Scientist: What surface does this nanobody cover? The target is a DUF4189 domain-containing protein from Roseovarius.

Target: MRQNFSKPLFFIGIMASLFTTANHAAACQYGQCWNAVAVGPNWAAGYVTDRATAPEAYDRAKRSCGESCDVVEVFDGGCGSLATSREGTAYFGLGSARRIAAKDAMNRCGILNKSCVTRITTCSR

Starting binder: DVQLVESGGGLVQPGGSLRLSCAASGDIFIINTMGWYRQAPGKQRELVATIATYEPPKYADSVKGRFTISRDNAKNTVYLQMNSLRPEDTAVYYCNAARRRAIPPPIEYWGQGTLVTVSS

Predicted starting complex, target first:
Amino acid sequence: MRQNFSKPLFFIGIMASLFTTANHAAACQYGQCWNAVAVGPNWAAGYVTDRATAPEAYDRAKRSCGESCDVVEVFDGGCGSLATSREGTAYFGLGSARRIAAKDAMNRCGILNKSCVTRITTCSR
Amino acid sequence: DVQLVESGGGLVQPGGSLRLSCAASGDIFIINTMGWYRQAPGKQRELVATIATYEPPKYADSVKGRFTISRDNAKNTVYLQMNSLRPEDTAVYYCNAARRRAIPPPIEYWGQGTLVTVSS
């Protein structure tokens, strides 16, 4: 005789709250915030925002992307984007909004290449 | 901040060669582009050549085929090889570094310049 199965799914909302607060931790002071984007082989991508120094932003973005990520671009404020071509070349775009930065990266890539794609786009707060 | 130090200027005869160097130090992670500008007496400063990390070099038309810009990333140094020099190349040559920004204008850093004189 088959027994009815009714168990409510219970999700622990505490984990979502902890994740959200970690993403808003900014280290910059006095208005200048450093960001970086990184890309590497096999579509690897990483980024960091709102760090106190450019070297910290560089190191954290590279670490986020992985040990083989050799393309790292650092910027302050606004949005930054990296695009790559199938030929392996990377291009960096900047703008006041995500779409503007991504378009700038794609436009720079598209001058010499036909198969460009954005890999990562991120913005300072 | 970023500091730029030029070297390699001097006096050379027409048809001769010089190699300029520009060493960058300080916050080098924030630099997107480096290049060379020149200013002859009584004239406006003009672009000679630029190089960015992931893009091919760009040259002024007046120097194409005679000048070559290159970069040594390990030394954070940019070079300008100047061949087939002419008297009109006489100028103070300035190293430039630029940080593009999401909201213009870009921030530029300049060296103090090195004098190149081409005369018989």
């Amino acid at each position: 005789m088959r027994q009815n199965f009714s168990k409510p799914l219970f999700f622990i909302g505490i984990m979502a709250s902890l994740f959200t607060t970690a993403n808003h931790a900014a280290a910059c002071q006095y208005g200048q915030c450093w960001n970086a984007v990184a890309v590497g082989p096999n579509w690897a991508a990483g980024y960091v925002t709102d760090r106190a120094t450019a070297p910290e932003a560089y190191d954290r973005a590279k670490r986020s992307c992985g040990e083989s990520c050799d393309v790292v671009e650092v910027f302050d404020g606004g949005c930054g984007s990296l695009a790559t071509s199938r030929e392996g070349t990377a291009y960096f775009g900047l703008g006041s909004a995500r779409r503007i930065a991504a378009k700038d990266a794609m436009n720079r890539c598209g001058i010499l290449n036909k198969s460009c794609v954005t890999r990562i786009t991120t913005c300072s707060r | 901040d970023v500091q730029l130090v030029e070297s390699g200027g001097g006096l050379v005869q027409p048809g001769g060669s010089l190699r300029l160097s520009c060493a960058a130090s300080g916050d080098i992670f924030i630099i997107n582009t480096m290049g060379w500008y020149r200013q002859a007496p009584g004239k406006q400063r003009e672009l000679v050549a630029t190089i960015a990390t992931y893009e091919p070099p760009k040259y002024a038309d007046s120097v194409k085929g005679r000048f070559t810009i290159s970069r040594d990333n390990a030394k954070n140094t940019v070079y300008l090889q100047m061949n087939s020099l002419r008297p009109e190349d006489t100028a103070v040559y300035y190293c430039n570094a630029a940080r593009r920004r999401a909201i213009p204008p870009p921030i530029e850093y300049w060296g103090q310049g090195t004098l190149v004189t081409v005369s018989s």

Colleague: It covers a patch of strands flanked by helices and loops, mixing nonpolar and charged side chains. All structures and changes in binding here come from computation, not measurement. Numbering runs sequentially along each chain.

Scientist: What happens with the binder mutations E55L/R100F?

Colleague: E55, in CDR2, forms a salt bridge with target R108. R100, in CDR3, forms one with target D104, lies against L94 and hydrogen-bonds to F92's backbone. The variant is a poorer predicted binder and is dropped. Its placement is uncertain, but losing both charge pairs may be the cost.

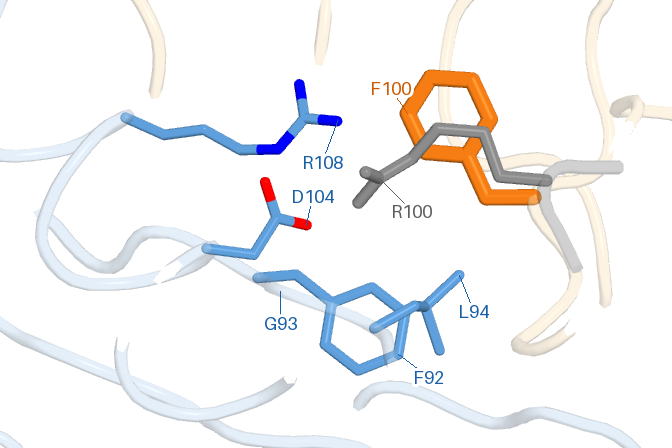
R100F is shown near target F92, D104 and R108, with the old side chain gray, the new one orange and target residues blue. These views use one predicted model apiece and draw its polar contacts as dashes; the text follows the consensus of the predictions, so the two can differ.

Scientist: And R101E, where the CDR3 arginine only grazes target D76 and L94?

Colleague: It scores below the starting design, with no reliable pose. A glutamate might be repelled by the acidic D76.

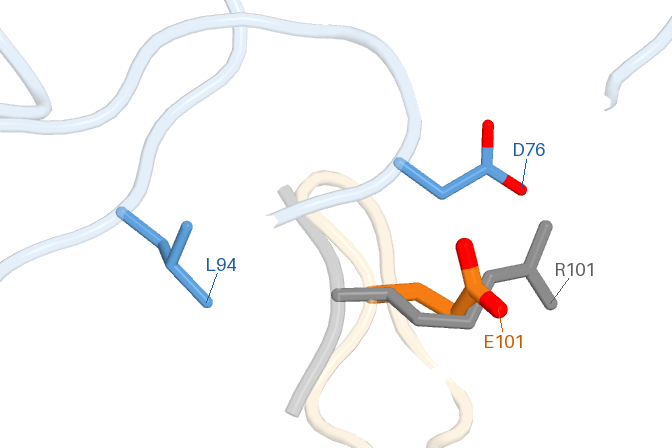
R101E is shown with target D76 and L94.

Scientist: What about Y54N/R99T?

Colleague: Binder Y54, in CDR2, rests on target V71 and E73, while R99, in CDR3, pairs with target D76. This comes out far behind in the prediction, so the starting design stays. No dependable pose emerges, and either the lost ring or the lost charge could matter.

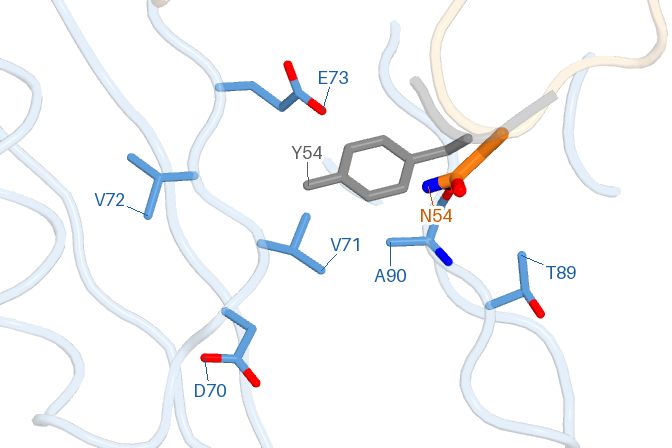
Y54N is shown near target V71 and E73.

Scientist: Binder A102, in CDR3, touches target G78 and G95. How does A102P fare?

Colleague: It is predicted to be helpful and becomes the current lead. Proline keeps those contacts, adds target F75 and G77, and makes a backbone hydrogen bond with S96. Its ring probably stiffens the loop and fills space beside the glycines.

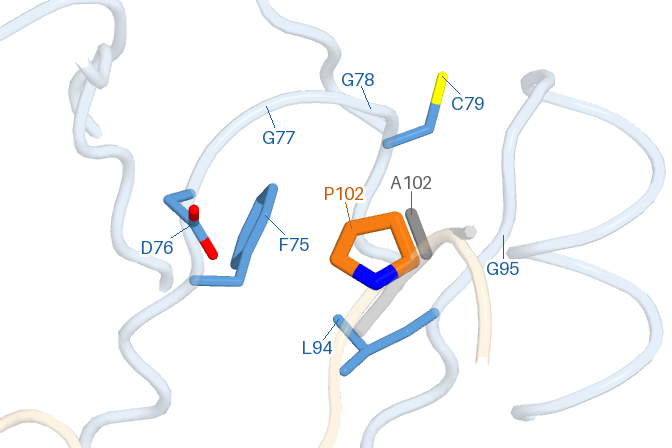
A102P is shown among target F75, G77, G78 and G95.

Scientist: And adding I30Y/T53S?

Colleague: Binder I30, in CDR1, leans on target W34, while T53, in CDR2, has no lasting contact. The pair scores above the current lead and is carried forward. Y30 spans target W34 and V74, binder F29 gains target A54, and S53 makes no steady contact. The larger ring may cover more nonpolar surface, though neither mutation is tested alone.

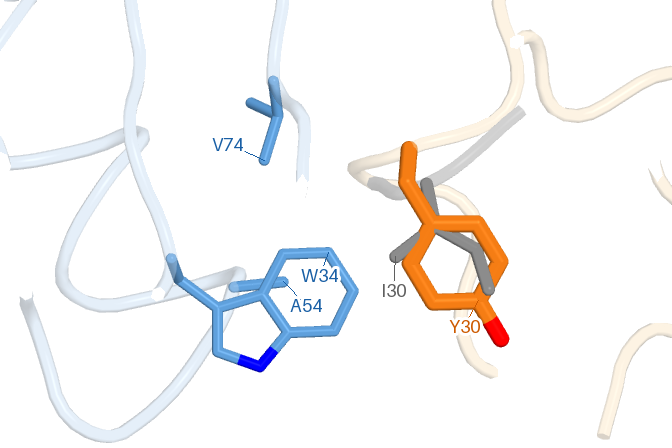
I30Y is shown with target W34, A54 and V74.

Scientist: How does F29L/Y54P/R99N compare?

Colleague: Binder F29, in CDR1, sits on the target helix at A54, P55 and Y58. Binder Y54 now touches target V71 and F92, and R99 still pairs with D76. The result is a much poorer predicted binder, with no trustworthy pose. Two aromatic rings and a salt bridge go at once, so the cause is unresolved.

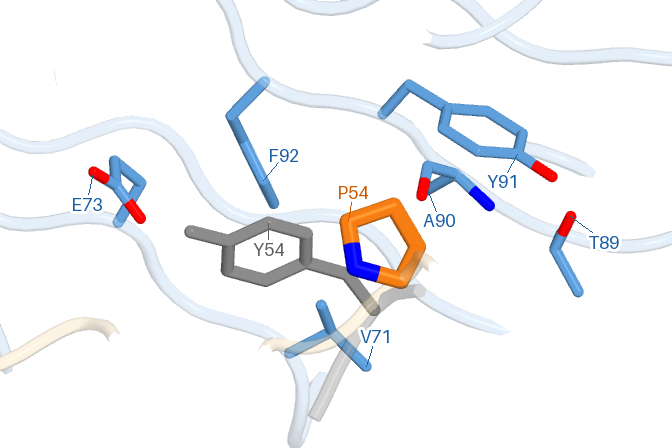
Y54P, laid onto the earlier design's pose, is shown near target V71 and F92.

Scientist: What of F29R/E55L?

Colleague: F29 covers that same helix, and E55 touches target Y91 besides pairing with R108. The prediction puts the variant behind. R29 keeps target Y58 and gains a salt bridge to D59, but loses A54 and P55. L55 retains only Y91, and binder Y30 slips off target W34. The new charge pair apparently cannot offset these losses.

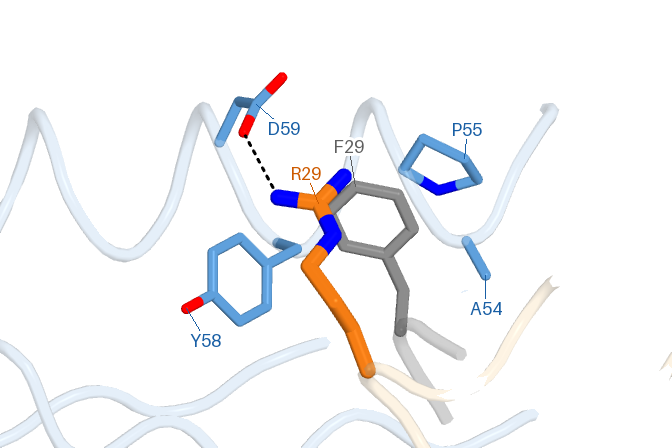
F29R is shown with target A54, P55, Y58 and D59.

Scientist: And P56A/R100H?

Colleague: Binder P56, in CDR2, meets target L112, while R100 engages target F92, L94, D104 and R108. Together the mutations are predicted to be harmful. A56 has no steady partner, and H100 merely brushes L94. Both are probably too short, and histidine is mostly uncharged.

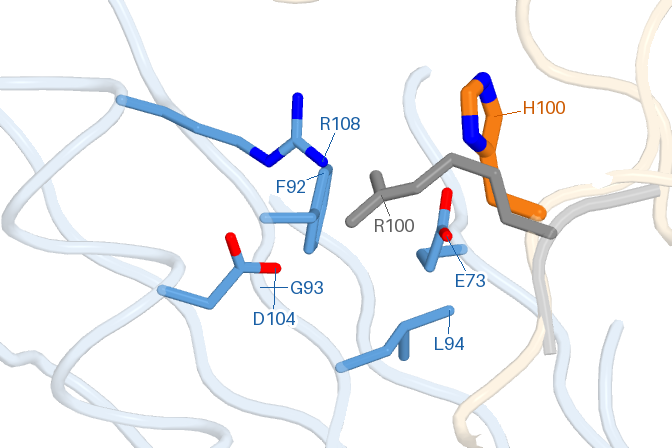
R100H is shown near target F92, L94, D104 and R108.

Scientist: What does F29K/R101K do, given F29's helix contacts and R101's light touch on target D76 and L94?

Colleague: It scores far below the current lead and cannot be placed reliably. Lysine preserves the charge at 101, so I suspect the lost ring at 29, though this trial cannot separate them.

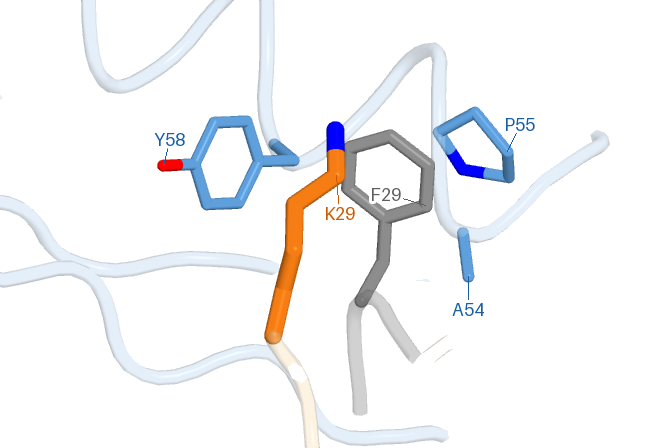
F29K is shown with target A54, P55 and Y58.

Scientist: And F29M alone, against target A54, P55 and Y58?

Colleague: That is a poorer predicted binder. Methionine reaches all three, while binder Y30 trades target V74 for A54. The contacts explain little, but a flat, rigid ring may fit the helix better than a flexible chain.

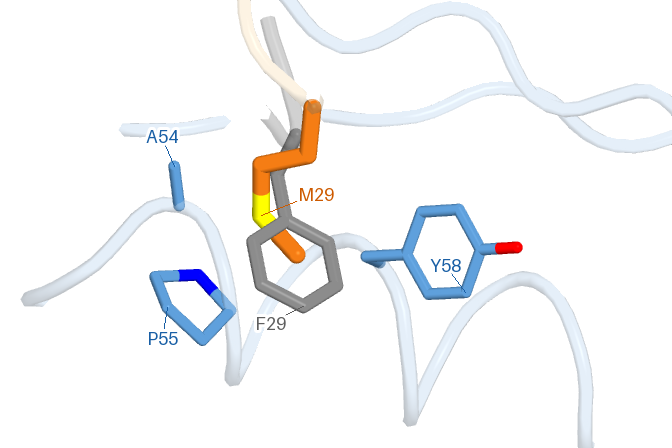
F29M is shown beside target A54, P55 and Y58.

Scientist: What about R100L/P102L?

Colleague: R100 holds its salt bridge to target D104 and hydrogen bond to F92, and P102 nestles against target F75, G78 and G95. The variant falls far behind in the prediction, and its pose is uncertain. Leucine offers neither arginine's polar bonds nor proline's rigidity, and both may be missed.

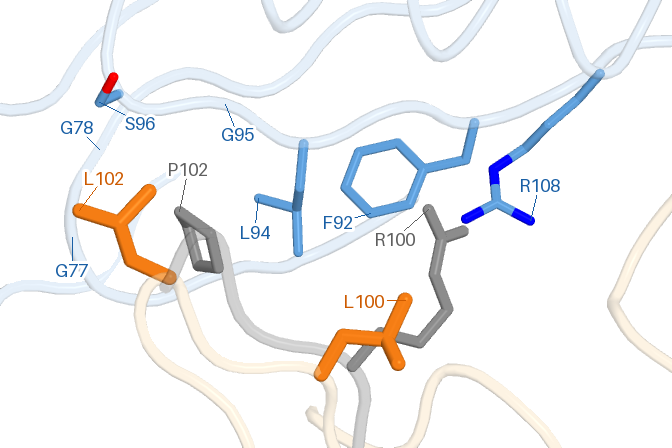
P102L and R100L are shown near target G78, F92, L94 and G95.

Scientist: How does P56I/I103L/P104G fare?

Colleague: Binder P56 contacts target L112. In CDR3, I103 skims target S96, and P104 has no steady partner. This is a much better predicted binder and becomes the current lead. I56 keeps L112, adds target T89 and hydrogen-bonds through its backbone to Y91. L103 lies along target G77, G78 and S96, while G104 stays free. Binder N32 gains a hydrogen bond to target V72's backbone, and S53 reaches V71. Removing two prolines may let the loops settle closer, but no single mutation can take the credit.

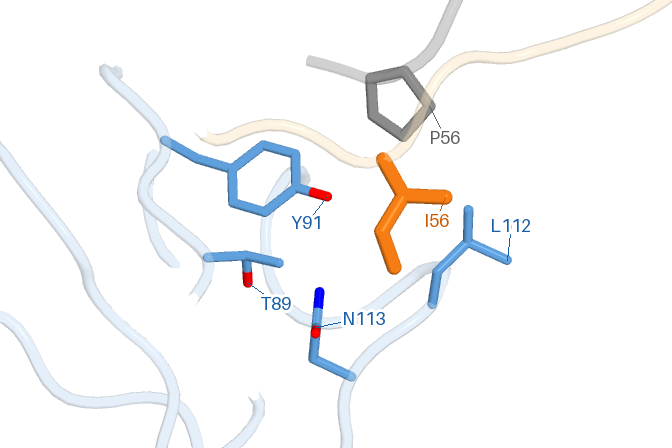
P56I is shown with target T89, Y91 and L112.

Scientist: And F29T/Y54M/L103R on that design?

Colleague: F29 touches target P55 and Y58, and L103 the G77, G78 and S96 patch. Binder Y54 now sits among target V39, G40, W43, V71 and A90, hydrogen-bonding to D70 and to A90's backbone. The variant scores far below the current lead. M54 keeps only V71 and A90, R103 only S96, and T29 swaps P55 for A54. Thinner packing and lost hydrogen bonds probably contribute.

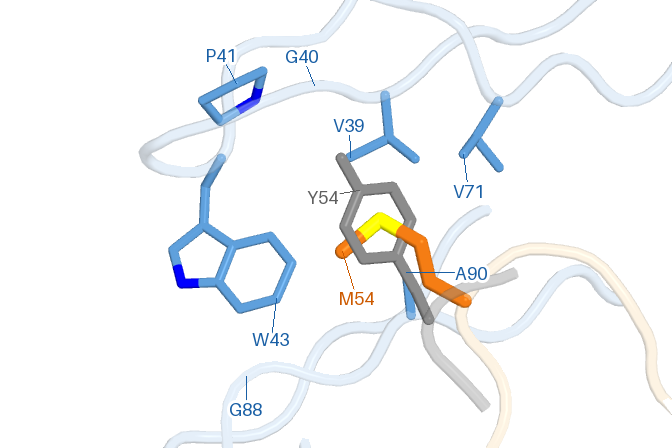
Y54M is shown near target V39, W43, V71 and A90.

Scientist: What about F29H/Y54F/L103F, replacing the same residues with those same contacts?

Colleague: It comes out behind in the prediction. H29 touches target A54, P55 and Y58, while F103 loses target G77. F54 keeps target V39, V71 and A90, but loses G40, W43 and both hydrogen bonds. Tyrosine's hydroxyl may help seat the ring, though the other mutations cloud that inference.

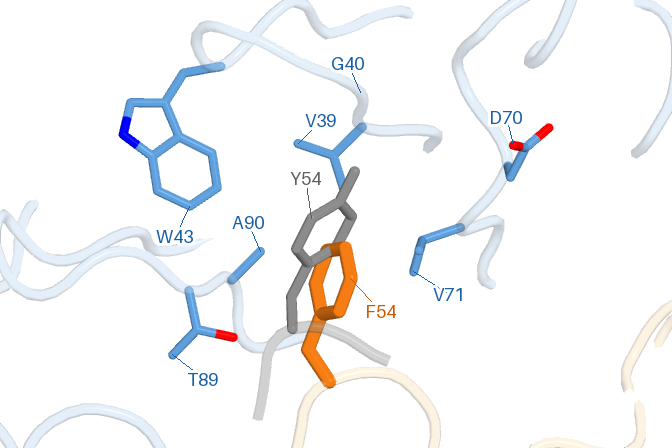
Y54F is shown near target V39, D70, V71 and A90.

Scientist: And E55I, where the glutamate now touches only target Y91?

Colleague: It is predicted to be harmful. I55 finds no steady partner, binder N32 loses its bond to target V72, and binder Y54 loses target V39. Glutamate may suit this spot near the positive target R108 even without a lasting salt bridge.

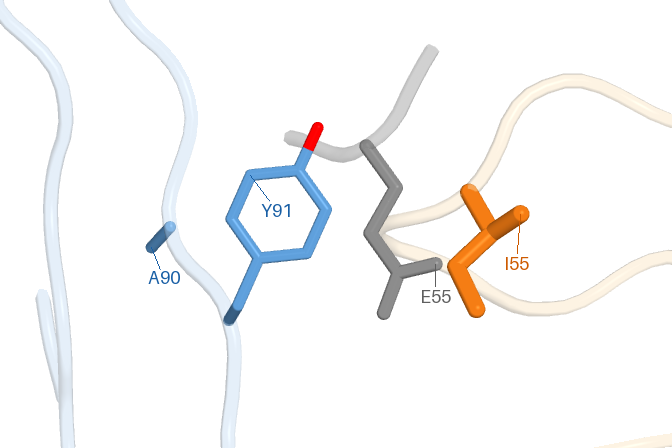
E55I is shown with target A90 and Y91.

Scientist: Which design is best overall?

Colleague: The one carrying I30Y/T53S/P56I/A102P/I103L/P104G. It is a far better predicted binder than the start, with a confidently modelled interface.

Final binder: DVQLVESGGGLVQPGGSLRLSCAASGDIFYINTMGWYRQAPGKQRELVATIASYEIPKYADSVKGRFTISRDNAKNTVYLQMNSLRPEDTAVYYCNAARRRPLGPPIEYWGQGTLVTVSS

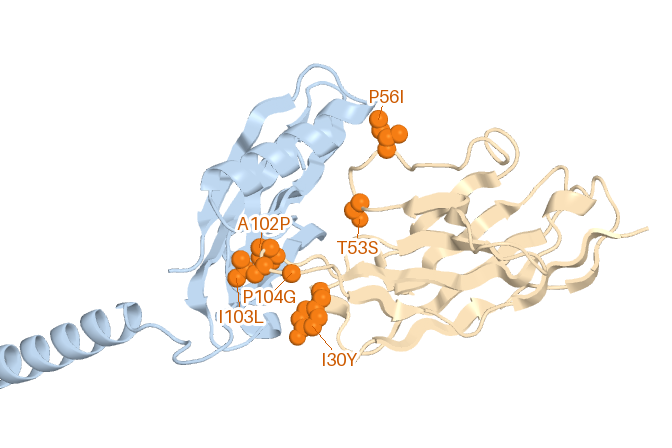
The final complex shows the target in pale blue, the binder in pale orange and the changed side chains as orange spheres.

Scientist: So what does this target want?

Colleague: The predictions favor aromatic rings at binder 29 and 30, against the target's helix and W34, and tyrosine at 54, between target V39, V71 and A90. They favor glutamate at 55 beside target Y91, and isoleucine at 56, with its backbone free to bond to Y91. In CDR3, they favor arginines at 99 and 100 for target D76 and D104, then proline and leucine against the glycine-rich patch, followed by glycine. They disfavor losing the rings at 29 and 54, replacing the charges at 55, 99 and 100, or putting an acid at 101. Many of these preferences rest on combined mutations, so individual contributions remain uncertain.